# Mutating a minibinder against a DapH/DapD/GlmU-related protein

The surface covered by this binder lies near the N-terminus of the target sequence, where loops and short strands present hydrophobic side chains, a few acidic residues and stretches of exposed backbone. The target is a DapH/DapD/GlmU-related protein from Actinomycetes, and the sequence used may be one domain of it.

Target sequence: MTGCFINFDAVFLDPAPITLGNHVQIGPRCQLLTPLHPMEDHEARKAGVESAGPITIGNNVWLGGGVIVCPNVTIGDNVVIGAGSVVTRDIPSHTFAAGYPARVKREI

Starting design, an 86-residue minibinder: MEVRLIFSSDDLRIIRFTNKDGSKEYMIQVRSKDEKKFDKVIKKIEKLKEKIGSESLTLRISRAGDWYEISFTVPGSYLDEALKIV

The predicted pose of the binder on its target:
């Protein structure tokens, strides 16, 4: 058994893979977002061009309520992400990270 | 393991976990504002747990505002039977 808990209101947008380790706790209203739309190419964005980047979350991770994880992010093992954070870059194992955008605050 | 939300509505979600060996587990999440319906579903899940073995089915029960919430996970071979409950 995975040991994961996913709150009912969590959002998974998975045109690319979302991969979880064991013992991942996903708080209410978390969003795991893999879709991408062109940022600089205005014509491609207008035309509906899209791609996706995967999300990988390691073992024993707690995503606080309302956390947003962006495409192409890897969160390591033994990580806590503070509620309401927006994770735009990889988060190393054994850390607490928080903020908008999320930054490592300390080792744990 | 790969995680996919394969069904979602206001009161039912089905989440598939695919392990590295290809085996699957399904987390089925049900909520209701009706306590009697909620209790009825729990009794059916408990019967399924007895049938398949208590270590093969995990069950979590919670409250969120007016919602009664159930989350239970079954091996992939029991998905169809689990869906008859909810």

All structures and all effects on binding described here come from computation, and none has been measured.

In the starting model, M1 and V3 of the binder's first strand form backbone hydrogen bonds with target L20 and I18. On strand 2, binder I15 and F17 rest against target I6, while R13 bonds to the backbone of target F8 and A10. Strands 3 and 4 cover the target from M1 to D9. Each candidate is made from the best design so far, called the working design, and is compared with it.

## 1. D10E

The mutation D10E leaves predicted binding unchanged. This binder loop residue only grazes target F8, and glutamate, with the same charge and one more methylene, does no more. The starting sequence remains the working design.

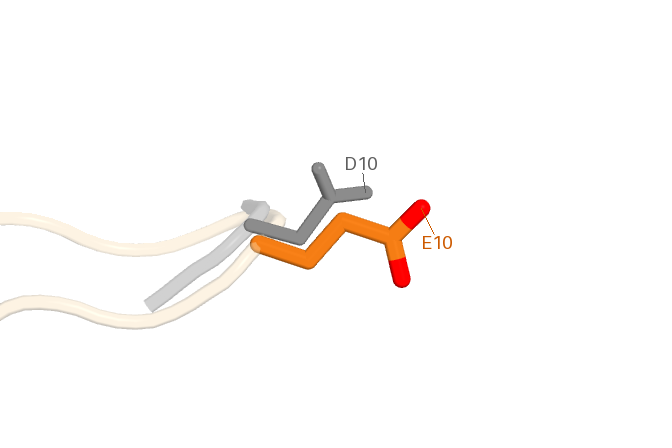
Binder mutation D10E, with the old side chain in gray and the new one in orange; target residues, blue in these close-ups, are too distant to appear here. These views use one predicted model apiece and draw its polar contacts as dashes; the text goes by what most predictions agree on, which may be fewer bonds.

## 2. R16E, I61V and T73S

Together, R16E, I61V and T73S have a neutral predicted effect. Binder positions 16 and 61, on strands 2 and 4, make no lasting contact with the target before or after. On strand 5, S73 comes to lie against target M1. Other contacts shuffle: binder M1 and F17 trade target T2 for target M1, whose backbone gains a hydrogen bond from binder E25, while binder T58 loses touch with it. These gains and losses may cancel, and the mutations are not kept.

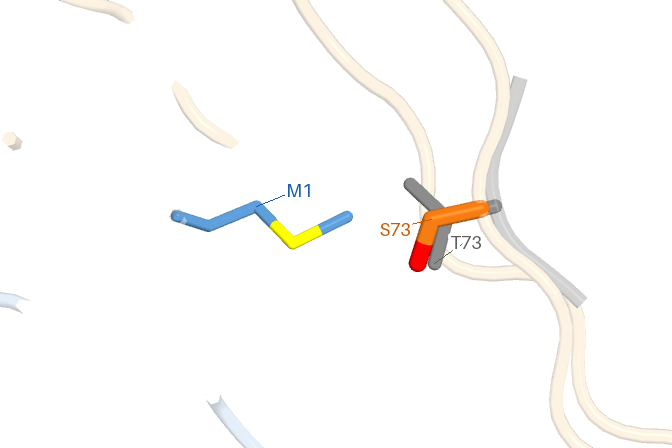
Binder mutation T73S beside target M1.

## 3. M27Q

With M27Q, predicted binding is improved. The methionine on binder strand 3 only packs against target I6. Glutamine preserves that packing and adds a hydrogen bond to the I6 backbone. The likely advantage is that an amide of similar length can satisfy a peptide group beside a hydrophobic side chain.

Elsewhere, binder E25 gains a hydrogen bond to target T2, binder V3 meets target I18 more closely, binder R13 shifts from target F8 toward D9, and binder T58 leaves target M1. M27Q enters the working design.

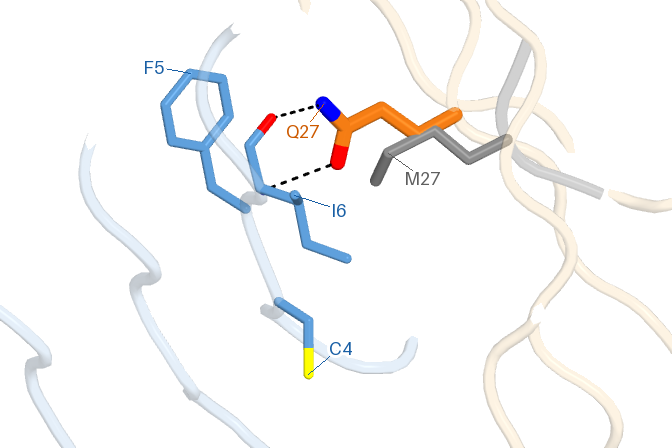
Binder mutation M27Q with target C4, F5 and I6.

## 4. I70A

I70A is expected to leave affinity about where it is. Either side chain at this strand 5 position merely brushes target F8, so the bulk of isoleucine appears to add little to the interface. The working design keeps I70.

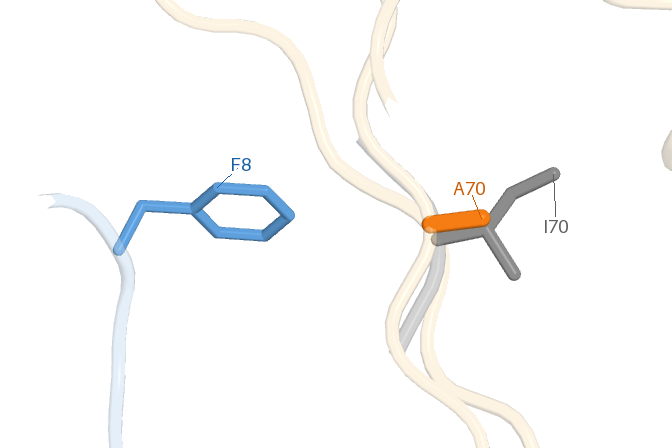
Binder mutation I70A near target F8.

## 5. Q29H

The predicted effect of Q29H is strongly negative. Glutamine on binder strand 3 hydrogen-bonds to the backbone of target I6 and N7 and lies against F8. Histidine retains the I6 bond and the F8 contact and adds packing with target F5 and N7, but loses the N7 bond. Neighboring binder Q27 also stops packing against target I6 and gains a bond to the C4 backbone.

A rigid ring probably cannot reproduce the hydrogen-bonding geometry of the flexible amide, and touching more residues does not compensate. Q29 stays.

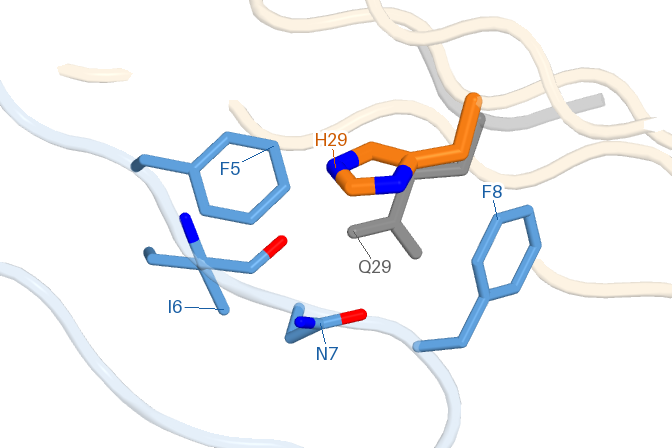
Binder mutation Q29H with target F5, I6, N7 and F8.

## 6. I15F, R60E and E69V

Combining I15F, R60E and E69V is expected to reduce affinity. On strand 2, F15 reaches target F12 as well as I6. On strand 4, E60 still lies against target F5 but lacks the hydrogen bond that arginine makes to Q25. On strand 5, the shorter V69 gives up most of the contact with target F8. Binder R4 also gains packing with target D14, while binder V3 loses it with I18.

The lost contacts or crowding by the new ring could be responsible, but the mutations cannot be separated. None is carried forward.

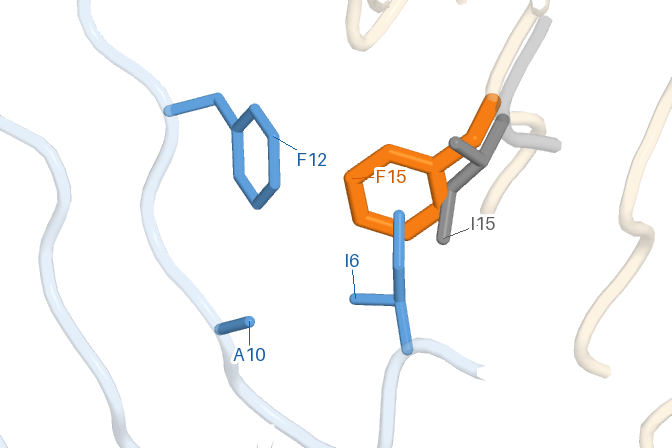
Binder mutation I15F with target I6, A10 and F12.

## 7. E2R and S56N

For the pair E2R and S56N, the predicted effect is positive. Glutamate on binder strand 1 only skims target I18 and T19, whereas arginine forms a salt bridge with target D14 and rests on P17. At binder loop position 56, a faint contact with target M1 disappears.

Replacing a negative charge with a long, positive side chain near an aspartate is the more plausible cause, although neither mutation is tested alone. Both join the working design.

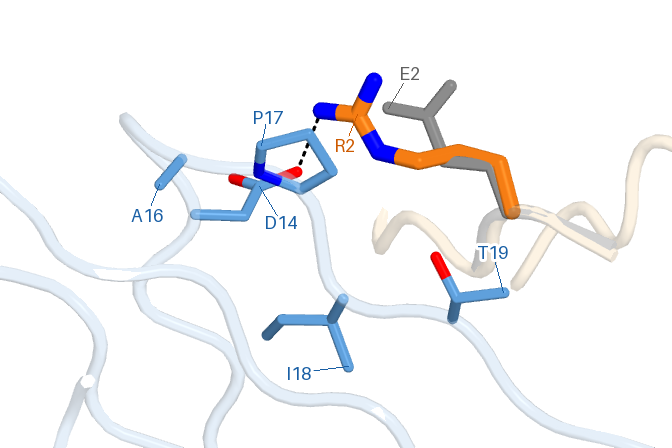
Binder mutation E2R with target D14, A16, P17, I18 and T19.

## 8. I15L and Q27D

When I15L and Q27D are introduced, predicted binding is reduced. Binder L15 keeps target I6 and adds F12. D27, however, loses all that glutamine provides: packing with target F5 and I6 and the bond to the I6 backbone. Binder E25 also lets go of target T2, and binder Q29 loses its bond to N7, although binder R13 regains target F8.

Aspartate is shorter than glutamine and, when charged, cannot donate a hydrogen bond. This makes it the likelier cause, though a role for I15L cannot be excluded. Both are dropped.

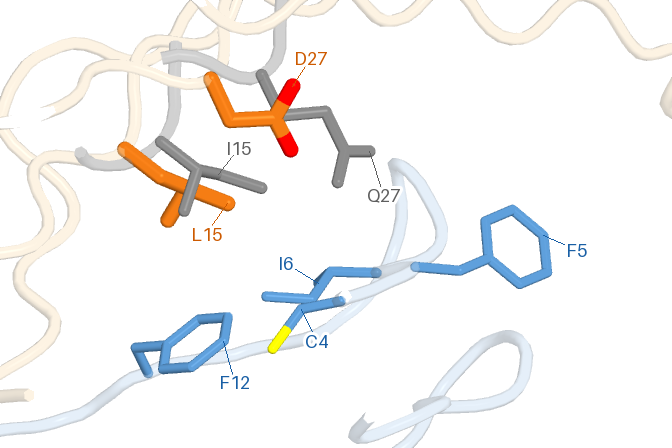
Binder mutations I15L and Q27D with target C4, F5, I6 and F12.

## 9. L5I, I70A and T73V

The set L5I, I70A and T73V is expected to enhance affinity. On strand 1, I5 turns a glancing contact with target F12 into steady packing. On strand 5, valine replaces the threonine hydroxyl with a methyl group and settles against target M1. Binder A70 remains at the fringe of target F8.

Because I70A alone is neutral in candidate 4, the new hydrophobic contacts probably explain the gain, in unknown proportions. The working design takes all three mutations.

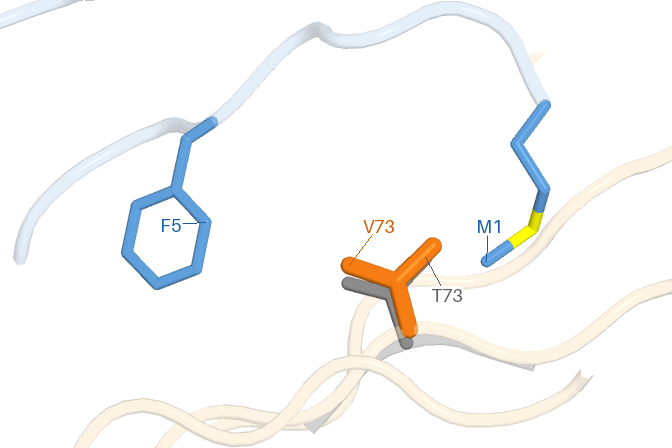
Binder mutation T73V with target M1 and F5.

## 10. R13A

R13A improves predicted binding. Arginine on binder strand 2 hydrogen-bonds to the backbone of target A10, while alanine has no persistent target contact. With the arginine gone, binder I5 packs against A10. One interpretation is that the long, charged side chain obstructs a closer hydrophobic fit that is worth more than its hydrogen bond. A13 is carried forward.

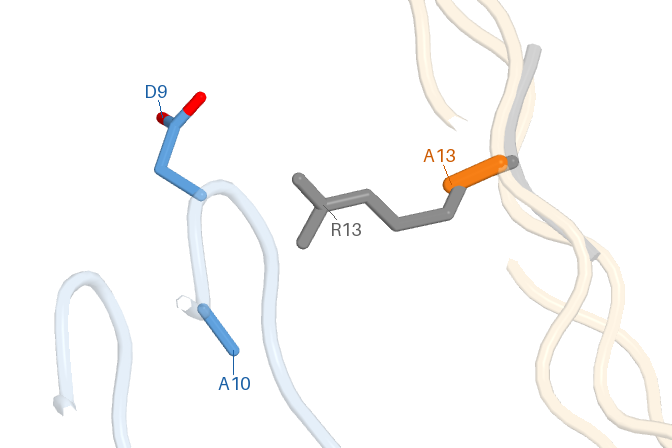
Binder mutation R13A with target D9 and A10.

## 11. S8K

After S8K, predicted binding is unchanged. Serine on binder strand 1 does not engage the target, whereas lysine reaches the backbone of target A10 and bonds to it. The cost of ordering and desolvating a flexible lysine may offset that bond. The working design retains S8.

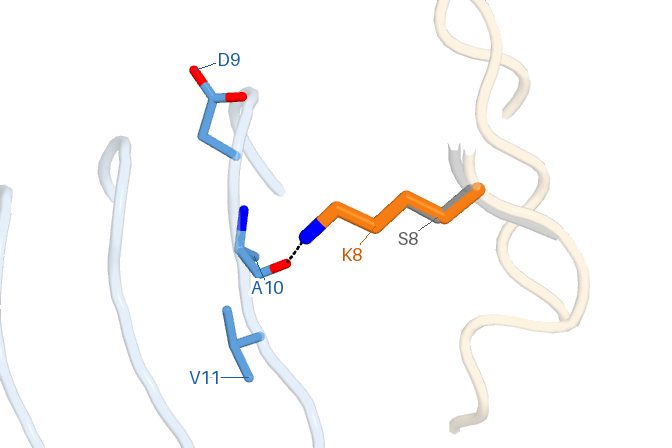
Binder mutation S8K with target D9, A10 and V11.

## 12. D66E

The predicted effect of D66E is neutral. Neither acidic side chain in this binder loop makes a stable contact with the target, so the extra length has nothing evident to act on. The mutation is set aside.

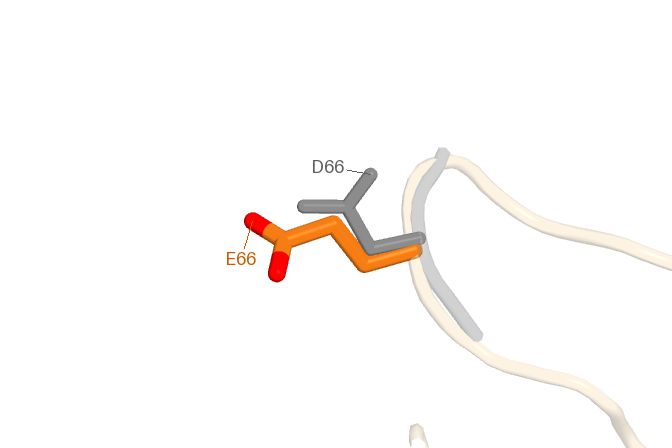
Binder mutation D66E, with no target residue near enough to be drawn.

## 13. N19K, V41L and D66E

A candidate carrying N19K, V41L and D66E shows essentially unchanged predicted binding. On strand 2, N19 grazes target T2, and lysine is similarly tentative with target M1 and T2. Binder positions 41, in helix 1, and 66 stay out of the interface. Binder M1 loses its packing with target N22 at no apparent cost. None of the mutations is adopted.

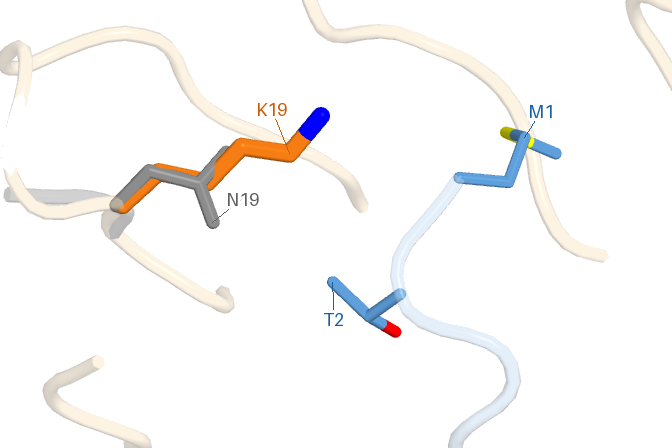
Binder mutation N19K with target M1 and T2.

## 14. D10E and S32T

D10E paired with S32T is expected neither to enhance nor to reduce affinity. Both are conservative substitutions, in a binder loop and on strand 3, and neither site holds a target contact before or after. The working design stands.

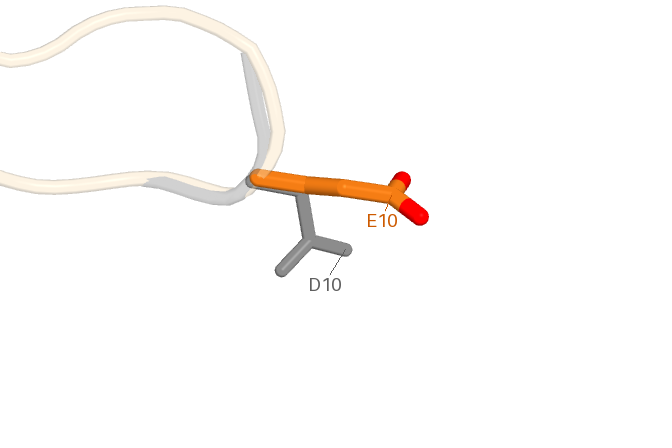
Binder mutation D10E, with no target residue within drawing range.

## 15. Q27Y

With Q27Y, predicted binding is reduced. Tyrosine keeps the packing with target F5 and I6 and the hydrogen bond to the I6 backbone, and it also reaches target M1, so its own contacts do not explain the result.

Around it, binder F17 loses target C4, and binder M1 exchanges packing with target T2 and L20 for target M1. Binder R4 and I5 gain target D14 and V11, respectively. The large ring may shift the binder into a poorer overall fit. Q27 is retained.

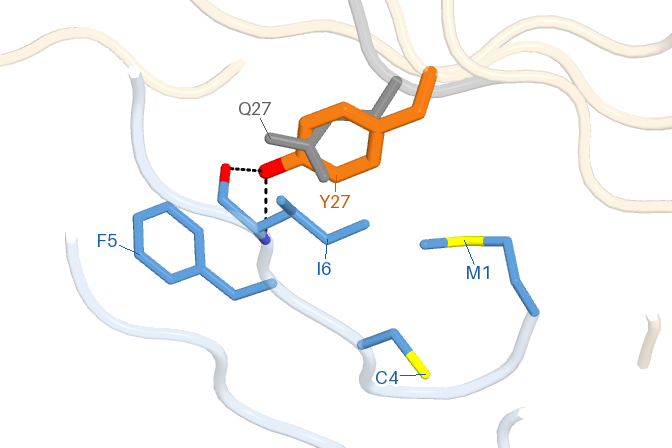
Binder mutation Q27Y with target M1, C4, F5 and I6.

## 16. S77E

S77E makes no appreciable difference to predicted binding. It adds a negative charge to a binder loop where neither serine nor glutamate engages the target. The working design keeps the serine.

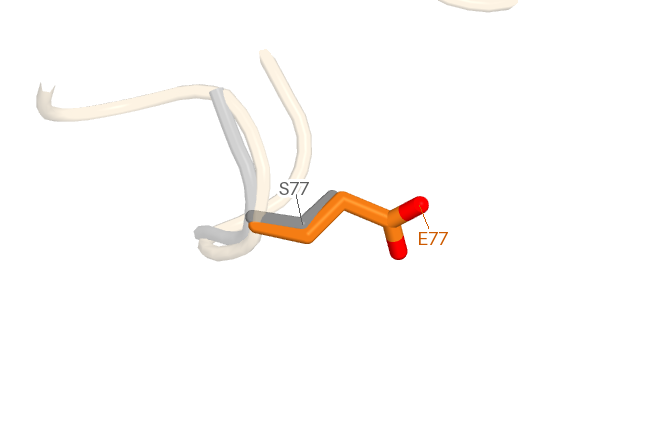
Binder mutation S77E, with no target residue close enough to show.

## 17. S62G

For S62G, the predicted effect is neutral. This position on binder strand 4 has no sustained target contact with either residue. Glycine generally destabilizes a strand, but no penalty to modelled binding emerges here. The mutation is not kept.

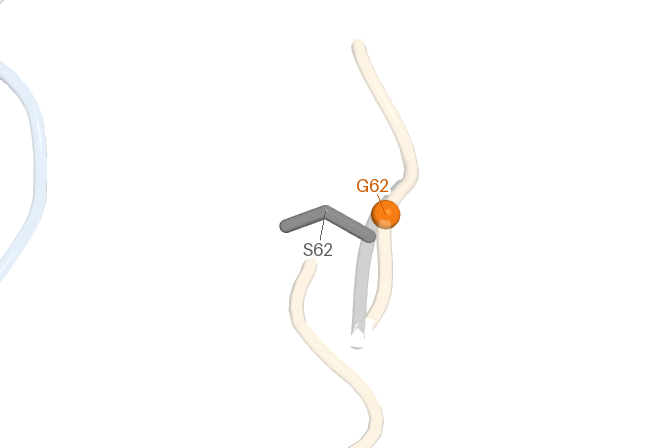
Binder mutation S62G, with the target too far away to be drawn.

## The final design and what the target asks of a binder

The best design overall is candidate 10, which carries E2R, L5I, R13A, M27Q, S56N, I70A and T73V. Its predicted binding is greatly improved over the start, and its interface is modelled with confidence.

Final sequence: MRVRIIFSSDDLAIIRFTNKDGSKEYQIQVRSKDEKKFDKVIKKIEKLKEKIGSENLTLRISRAGDWYEASFVVPGSYLDEALKIV

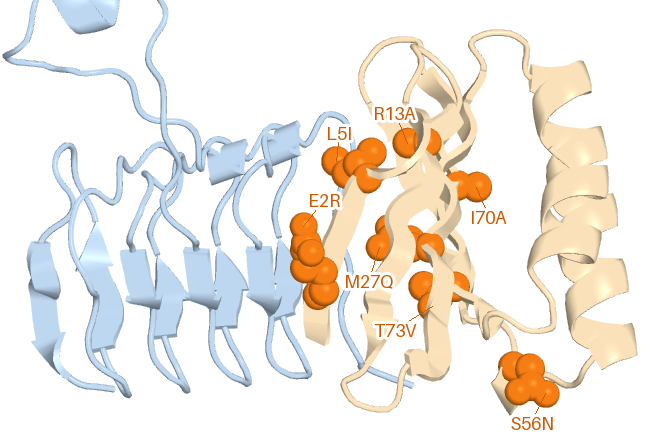
The final complex, with the target in pale blue, the binder in pale orange and the side chains that differ from the start as orange spheres.

The predictions favor a binder that satisfies the target's exposed backbone. Binder M1 and V3 pair with target L20 and I18 through the main chain, while glutamines at binder positions 27 and 29 bond to the backbone around target I6 and N7. Medium-length, neutral amides suit this central site best among the residues tried.

Around these bonds, the models favor close hydrophobic packing: binder I15 and F17 on target I6, binder I5 on target A10 and F12, and binder V73 on target M1. A small residue at binder position 13 appears to leave room for this fit.

Long polar side chains complete the interface. Binder E25 bonds to target T2, R31 pairs with target D9, R60 covers target F5 and bonds to Q25, and E69 rests on target F8. Positive charge near target D14 also seems favored, although in the final model binder R4 makes the salt bridge and R2 lies against target P17.

The predictions argue most strongly against histidine at binder position 29, and also against tyrosine and probably aspartate at 27. Replacing I15, R60 or E69 deserves caution, although those mutations appear only in combinations. Mutations away from the interface offer little, and an added contact is not enough to raise predicted affinity, particularly when it disturbs the contacts already in place.